# Changes to a nanobody directed at an arthropod DUF2246 domain-containing protein

Target, DUF2246 domain-containing protein from Arthropoda: MPNPQSFIEEQQENLHCEAHECPLLLVKDFQELFPHSNVNLANGLTVLTITHKTENDMSVWSKEVNLEREKLLEKFVSTAQRMCVYLKETQRMCVYLKESGYWADFVDPSSGRPYYGDYTPATFFETDDRYRRFGFEIEDLGCCKVVSHKRWGTNAFVGALFTNATHNSDVVQRLVITLDD

Starting nanobody (numbered sequentially, like the target): DVQLVESGGGLVQAGGSLRVSCAASGRTFILLAMGWFRQAPGKEREFVAAINLITDKTYYADSVKGRFTISRDSAKNTVYLQMNSLKPEDTAVYYCAAADWLRRDGRMLTSDVAYWGQGTQVTVSS

Predicted structure:
Amino acid sequence: MPNPQSFIEEQQENLHCEAHECPLLLVKDFQELFPHSNVNLANGLTVLTITHKTENDMSVWSKEVNLEREKLLEKFVSTAQRMCVYLKETQRMCVYLKESGYWADFVDPSSGRPYYGDYTPATFFETDDRYRRFGFEIEDLGCCKVVSHKRWGTNAFVGALFTNATHNSDVVQRLVITLDD
Amino acid sequence: DVQLVESGGGLVQAGGSLRVSCAASGRTFILLAMGWFRQAPGKEREFVAAINLITDKTYYADSVKGRFTISRDSAKNTVYLQMNSLKPEDTAVYYCAAADWLRRDGRMLTSDVAYWGQGTQVTVSS
Repeated sequence: MPNPQSFIEEQQENLHCEAHECPLLLVKDFQELFPHSNVNLANGLTVLTITHKTENDMSVWSKEVNLEREKLLEKFVSTAQRMCVYLKETQRMCVYLKESGYWADFVDPSSGRPYYGDYTPATFFETDDRYRRFGFEIEDLGCCKVVSHKRWGTNAFVGALFTNATHNSDVVQRLVITLDD
Repeated sequence: DVQLVESGGGLVQAGGSLRVSCAASGRTFILLAMGWFRQAPGKEREFVAAINLITDKTYYADSVKGRFTISRDSAKNTVYLQMNSLKPEDTAVYYCAAADWLRRDGRMLTSDVAYWGQGTQVTVSS
């Protein structure tokens, strides 16, 4: 009864999701990315890091690396959009019918800018030094920087999603569990 | 609340194919997983397949791997189960299931399911 395609479909996409309470020192920085959000980020900001393990070493410059990066960027955007819909539609525990849920947005890793929010001069690129506060290392290769994941090293592609839902809330933890491989 | 409505069940000969559908309506944004269970007469409801609504990753019971394919149409909040190479032992009521989380290995337990459909009968004749 075996089907070779079922083995291909069962090949794991290695995905790691972590929820972090944004350090107070960084909240102002990220407020500059999202100046027109409908919420006061000083009351709490959660950063969800979404990391794909890559087949290619992302510290290497090649056509294969570029193709993989483009593929994973598309996957990240699709995943982050769905996470934002979930977060935006989940009702807050405050029971006012006019409140529709949490605020959420993400950063396009290639442009470093908000996906839903308006253009800002502030950026958060996939190799931004501030990823060190979210469990990553940043390696300087002279010509460029590359993110290093605690499990996968430079075989990693990371994106970030931002929300005012608390990092340890049921709504965030359900996303973390559902995404984490 | 969420409502799940199955359709597409019926009678089919062994070796044949059938596709069942599950349309979700209501507060569907709370769902992170959808899937299918089946129950033959006198047996417990068993897991068949699931799809992660965030990543589109799919999972299958060993008994259906390679024969069944779960997929979805995100625009219509509809999940499909394409059943090929059907056997008489696939005869069961097929239930759509939805949950607000999914286990890391993709297996849904009946206790994980937040919403059930009413079921659609699939009968495979020899």

All structures and binding effects here are model predictions, and experiments might show otherwise.

## Thr55Gly

Thr55Gly, in CDR2, decreases predicted affinity relative to the starting design, which is the initial reference. Thr55 only grazes target Leu15, Arg82 and Leu179, yet the mutant cannot be placed reliably on the target. Such light contacts hardly explain the loss, although glycine may make the loop more flexible.

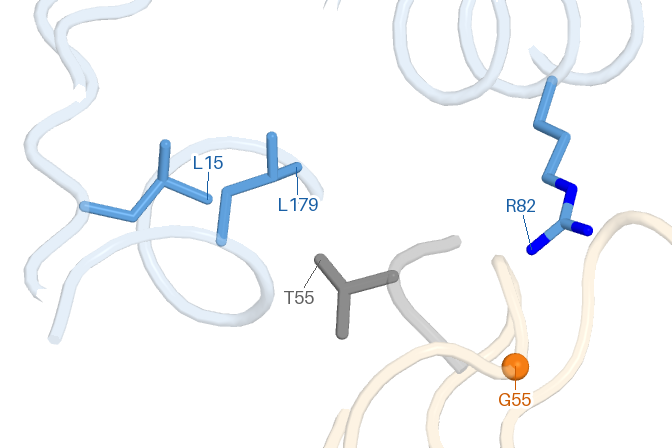
Thr55Gly overlaid on the reference pose near target Leu15, Arg82 and Leu179, with the old side chain in gray, the new in orange and target residues in blue. Only one of the repeated predictions is pictured each time, with dashes for its possible hydrogen bonds; a bond that most other predictions lack is treated as absent in the text.

## Leu53Tyr

Leu53Tyr leaves predicted affinity essentially unchanged. Both side chains at this CDR2 position merely brush target Arg82, so the aromatic ring appears to find nothing new to engage. Leu53 stays.

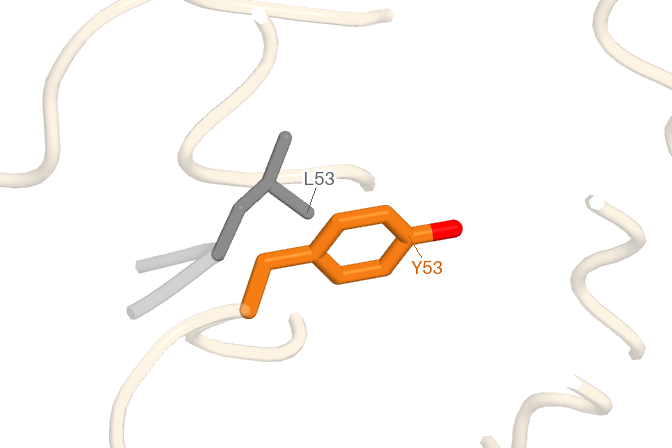
Leu53Tyr, with no target residue near enough to draw.

## Leu53Asp + Thr55Phe + Trp101Phe

Leu53Asp + Thr55Phe + Trp101Phe gives a predicted loss and is not kept. In the reference, the two CDR2 residues touch the target lightly, while Trp101 in CDR3 rests against target Arg174 and Ile177. The mutant has no dependable binding mode, and the loss cannot be assigned to one change.

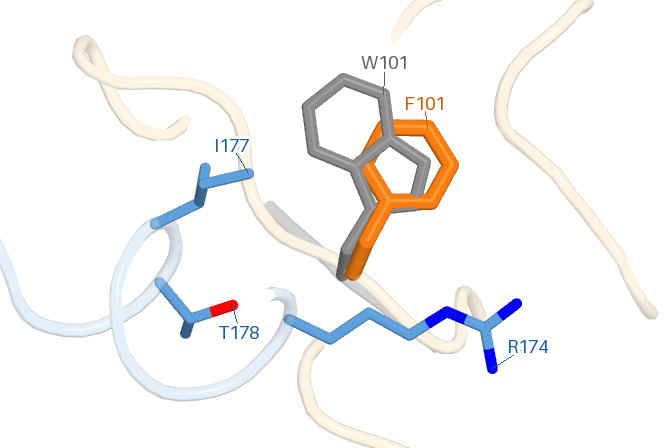
Trp101Phe overlaid on the reference pose, with target Arg174, Ile177 and Thr178.

## Ile30Val + Asn52Tyr + Ile54Ala

Predicted affinity decreases with Ile30Val + Asn52Tyr + Ile54Ala, and the reference stands. Ile30 in CDR1 only skims target Tyr86. In CDR2, however, Asn52 hydrogen-bonds to the backbone of target Thr178, and Ile54 lies against target Arg82, Leu175 and Leu179. The mutant's placement is uncertain. Tyrosine may be too large for the hydrogen-bonding site, or alanine too small for the hydrophobic one.

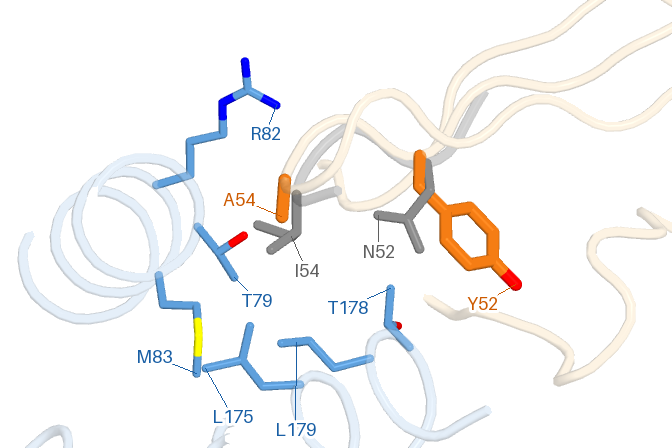
Ile54Ala and Asn52Tyr overlaid on the reference pose, with target residues including Arg82, Leu175, Thr178 and Leu179.

## Trp101Phe

On its own, Trp101Phe increases predicted affinity and becomes the reference. The smaller ring keeps the contact with target Arg174 but gives up the one with Ile177, so added contact does not account for the gain. The result suggests that the earlier loss with Leu53Asp + Thr55Phe + Trp101Phe involves its CDR2 changes.

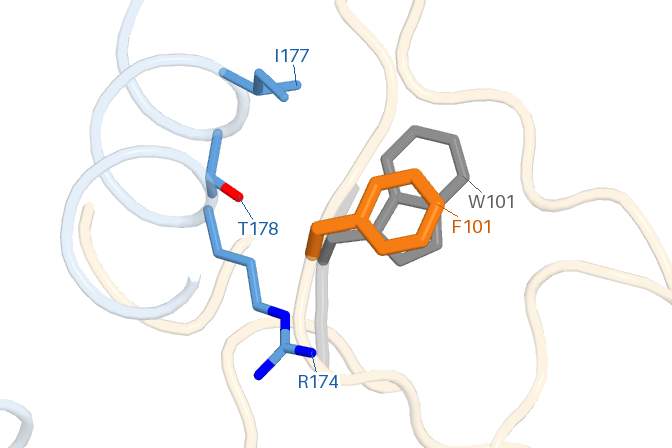
Trp101Phe beside target Arg174, Ile177 and Thr178.

## Leu31Thr

Leu31Thr, in CDR1, brings a predicted gain and is carried forward. Leu31 has no persistent contact with the target, whereas Thr31 forms a hydrogen bond to target Arg82 through its backbone. The pose shifts: binder Arg27 gains a hydrogen bond to the backbone of target Glu89, and binder Ile54 leaves target Leu175. Because the threonine hydroxyl is not the bonding group, the benefit may come from reseating the loop.

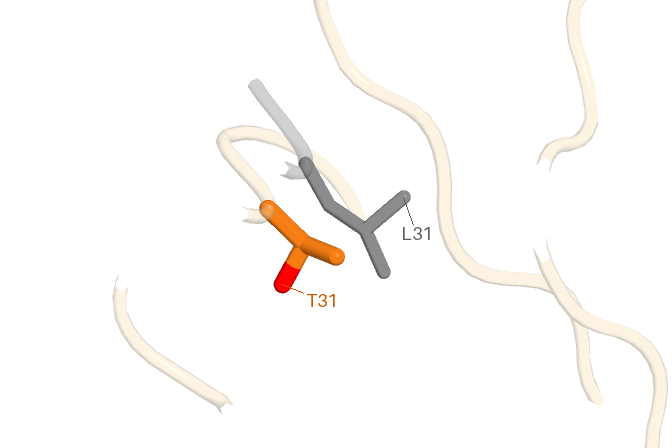
Leu31Thr, with no target residue within drawing range.

## Thr28Ile + Thr31Leu + Asp105Ser

Thr28Ile + Thr31Leu + Asp105Ser makes no appreciable difference to predicted affinity, so the reference is retained. Restoring Leu31 shifts the pose, removes the hydrogen bonds from binder residues 27 and 31, and returns binder Ile54 to target Leu175. Ile28 in CDR1 loses threonine's faint contact with target Arg82, and CDR3 position 105 makes no lasting contact in either form. These two changes may offset the reversion, but the contacts do not show how.

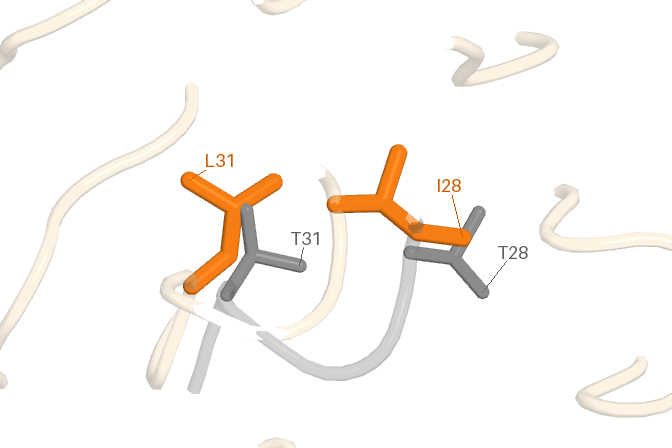
Thr31Leu and Thr28Ile, with no target residue close enough to show.

## Leu102Tyr

Predicted affinity increases with Leu102Tyr, which becomes the reference. This CDR3 residue keeps its backbone hydrogen bond to target Thr178 and now also leans against that residue, as does binder Ile54. The broader aromatic side chain plausibly encloses this part of the target helix more fully.

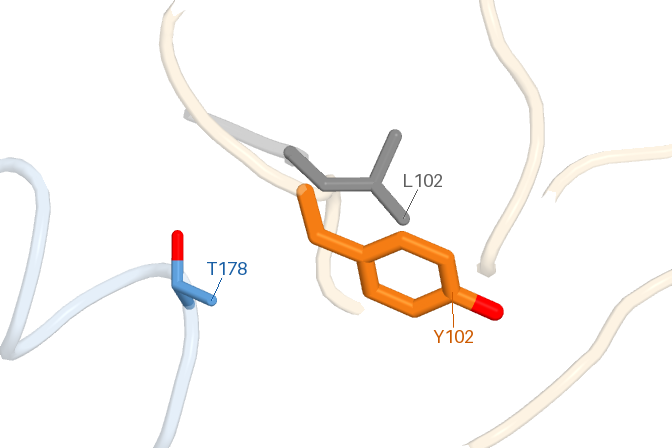
Leu102Tyr beside target Thr178.

## Leu53Lys

Leu53Lys is neutral for predicted affinity and is not adopted. Like leucine and tyrosine, lysine makes only glancing contact with target Arg82. Its positive charge carries no evident penalty, probably because the side chain can stay clear of the arginine.

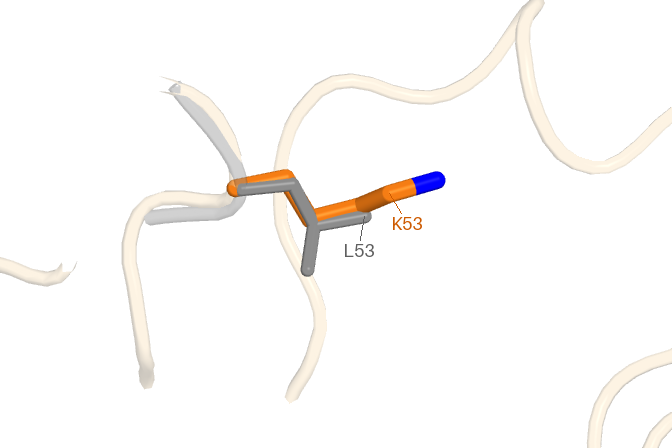
Leu53Lys, with no target residue near enough to appear.

## Asp100Glu + Phe101Trp + Tyr102Val

Asp100Glu + Phe101Trp + Tyr102Val causes a large predicted loss and is discarded. Asp100 and Phe101 both sit against target Arg174, but Glu100 scarcely reaches it and Trp101 has no stable contact. Val102 still meets target Thr178, without the backbone hydrogen bond.

Elsewhere, binder Phe29 loses target Val85 and binder Leu32 loses target Leu175, while binder Thr55 settles against target Leu179. Disturbing this stretch of CDR3 seems to loosen CDR1 as well, though no single change can be blamed.

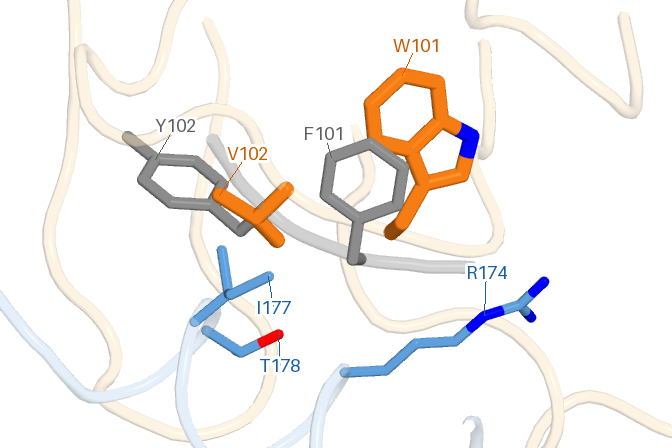
Tyr102Val and Phe101Trp, with target Arg174, Ile177 and Thr178.

## Phe29Lys + Ile30Asp + Leu32Phe

With Phe29Lys + Ile30Asp + Leu32Phe, predicted affinity decreases sharply, leaving the reference in place. In CDR1, Phe29 covers target Val85 and Glu89, Ile30 skims target Tyr86, Glu89 and Thr90, and Leu32 nestles among target Tyr86, Arg174, Leu175 and Thr178. No credible complex emerges for the mutant. The new charges may disrupt nonpolar packing, and phenylalanine may crowd the leucine site.

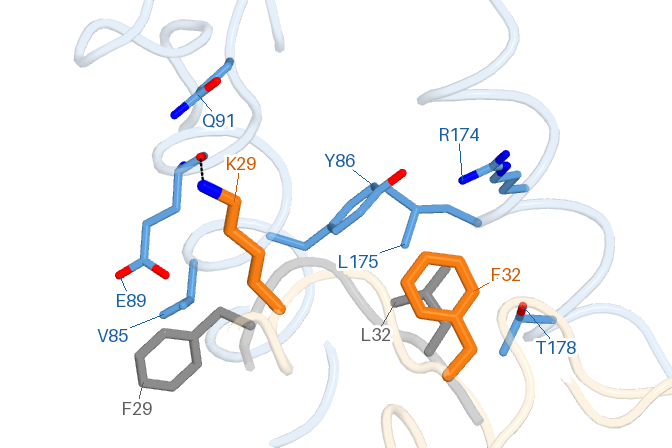
Leu32Phe and Phe29Lys, with target residues including Val85, Tyr86, Glu89, Leu175 and Thr178.

## Thr28Ile + Asp100His + Asp105Ser

Thr28Ile + Asp100His + Asp105Ser yields a predicted gain, and all three changes enter the reference. Positions 28 and 105 have no sustained target contact before or after. His100 lies against target Arg174 as Asp100 does, and the starting design's salt bridge there is already absent from the preceding reference. An imidazole ring can stack with arginine, but the contacts do not explain the gain, and histidine is not tested alone.

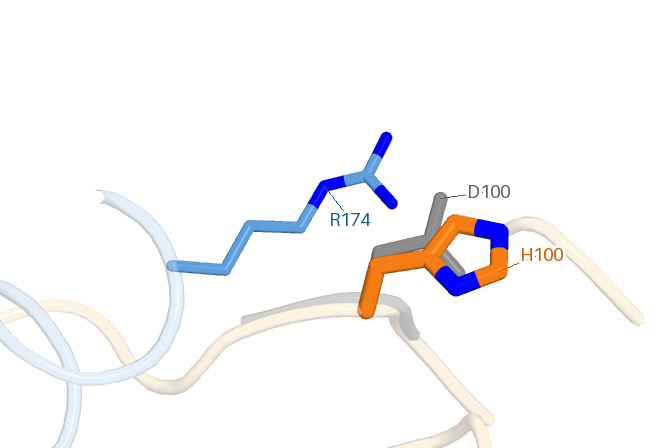
Asp100His beside target Arg174.

## Leu32Tyr + Leu53Gln + Thr55Gln

A large predicted loss follows Leu32Tyr + Leu53Gln + Thr55Gln, which is set aside. Leu53 and Thr55 are peripheral, whereas Leu32 fits among target Tyr86, Arg174, Leu175 and Thr178. The mutant cannot be positioned with confidence. As with Leu32Phe, an aromatic ring may be too bulky here, although neither change is isolated and Thr55 has also proved sensitive.

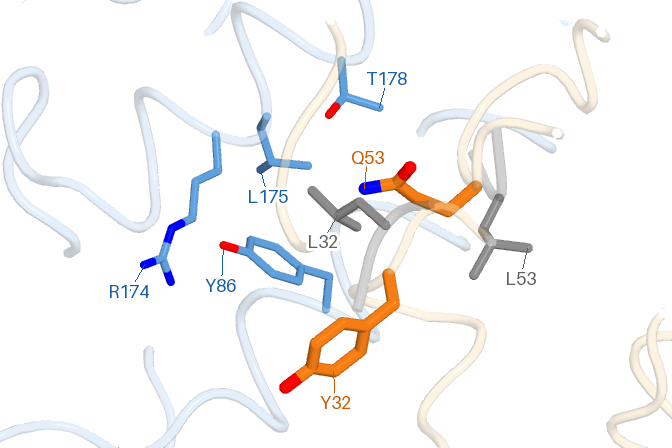
Leu32Tyr and Leu53Gln overlaid on the reference pose, with target Tyr86, Arg174, Leu175 and Thr178.

## Ile54Glu

Ile54Glu decreases predicted affinity greatly and is not kept. Ile54 hydrogen-bonds to target Arg82 through its backbone and sets its side chain against target Arg82, Met83, Thr178 and Leu179. With glutamate, no reliable pose is found. Burying a carboxylate in this largely nonpolar site probably costs more than the nearby arginine can repay.

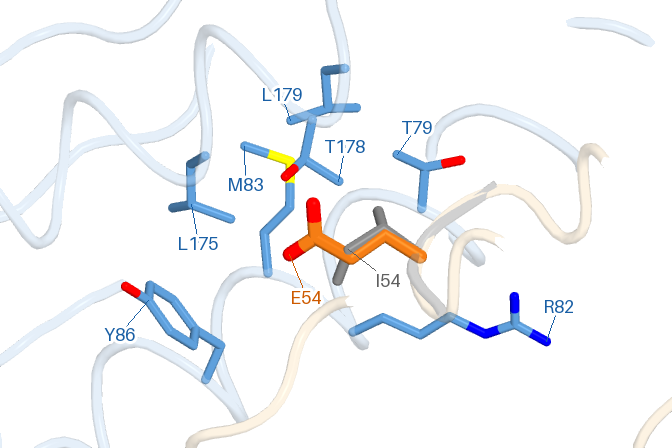
Ile54Glu overlaid on the reference pose, with target residues including Arg82, Met83, Thr178 and Leu179.

## Phe29His + Ile54Met + Asp56Glu

Phe29His + Ile54Met + Asp56Glu produces a predicted loss, so the reference holds. His29 keeps target Glu89 but loses Val85. Met54 preserves the contacts of isoleucine and adds target Leu175. In CDR2, Glu56 touches target Arg82 but lacks the salt bridge made by Asp56. The lost packing or ion pair may be responsible, although a cost from the more flexible methionine cannot be excluded.

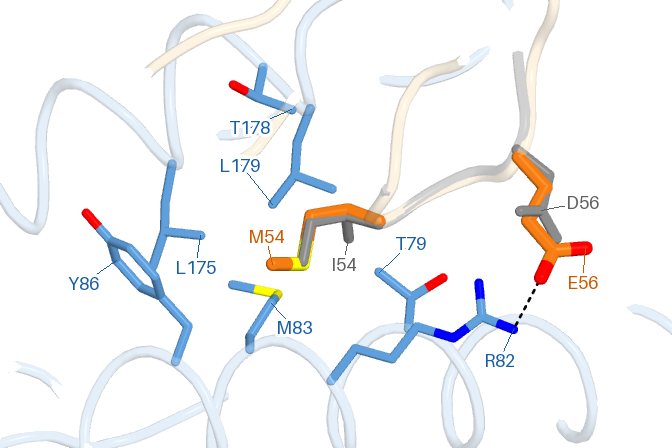
Ile54Met and Asp56Glu, with target residues including Arg82, Met83, Leu175 and Leu179.

## Asn52Ser

Predicted affinity decreases with Asn52Ser, and Asn52 is retained. Serine only grazes target Thr178, apparently too short to reproduce asparagine's hydrogen bond to its backbone. A new hydrogen bond from binder Arg104 to the backbone of target Asp181 does not make up the difference.

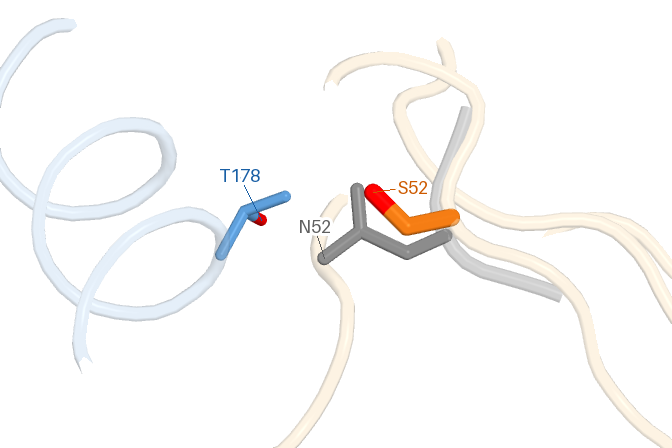
Asn52Ser beside target Thr178.

## Final design

The best design is the last reference, Thr28Ile + Leu31Thr + Asp100His + Trp101Phe + Leu102Tyr + Asp105Ser. It shows a large predicted gain over the starting nanobody, and its interface is modelled with confidence.

Final sequence: DVQLVESGGGLVQAGGSLRVSCAASGRIFITLAMGWFRQAPGKEREFVAAINLITDKTYYADSVKGRFTISRDSAKNTVYLQMNSLKPEDTAVYYCAAAHFYRRSGRMLTSDVAYWGQGTQVTVSS

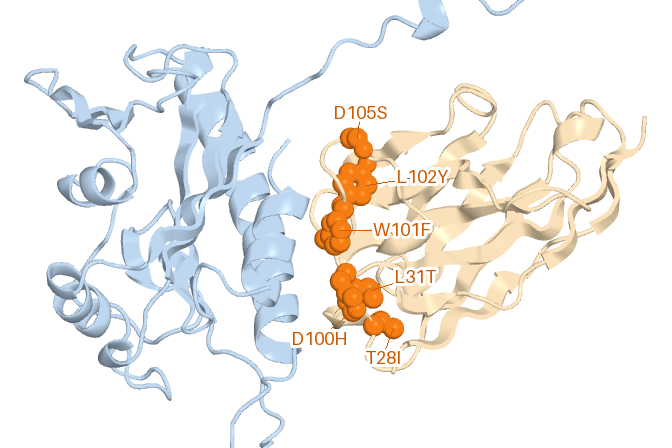
The final complex, with the target in pale blue, the binder in pale orange and side chains that differ from the start as orange spheres.

## What the predictions favor

The interface centers on the target's helical residues from Arg82 to Glu89 and from Arg174 to Leu179. Against them, the predictions favor aliphatic side chains at binder Leu32 and Ile54, and a nonpolar ring at binder Phe29 over target Val85 and Glu89. In CDR3, they favor Phe101 over tryptophan near target Arg174 and Ile177, and Tyr102 over leucine at target Thr178. Binder His100 suits target Arg174, though its own contribution is unresolved.

Polar contacts appear to depend on side-chain length, with binder Asn52 reaching the backbone of target Thr178 and binder Asp56 pairing with target Arg82. The final model also has salt bridges from binder Lys57 to target Asp181 and from framework Lys65 to target Glu9, neither tested by a change. Binder Thr31 helps as a single change, possibly by adjusting the pose, while position 53 tolerates tyrosine or lysine.

The predictions argue against glutamate at binder position 54, serine at 52 and glycine at 55. On weaker evidence from combined changes, they also disfavor aromatic rings at 32, charges at 29 and 30, glutamate at 56 and CDR3 changes that break the backbone hydrogen bond to target Thr178.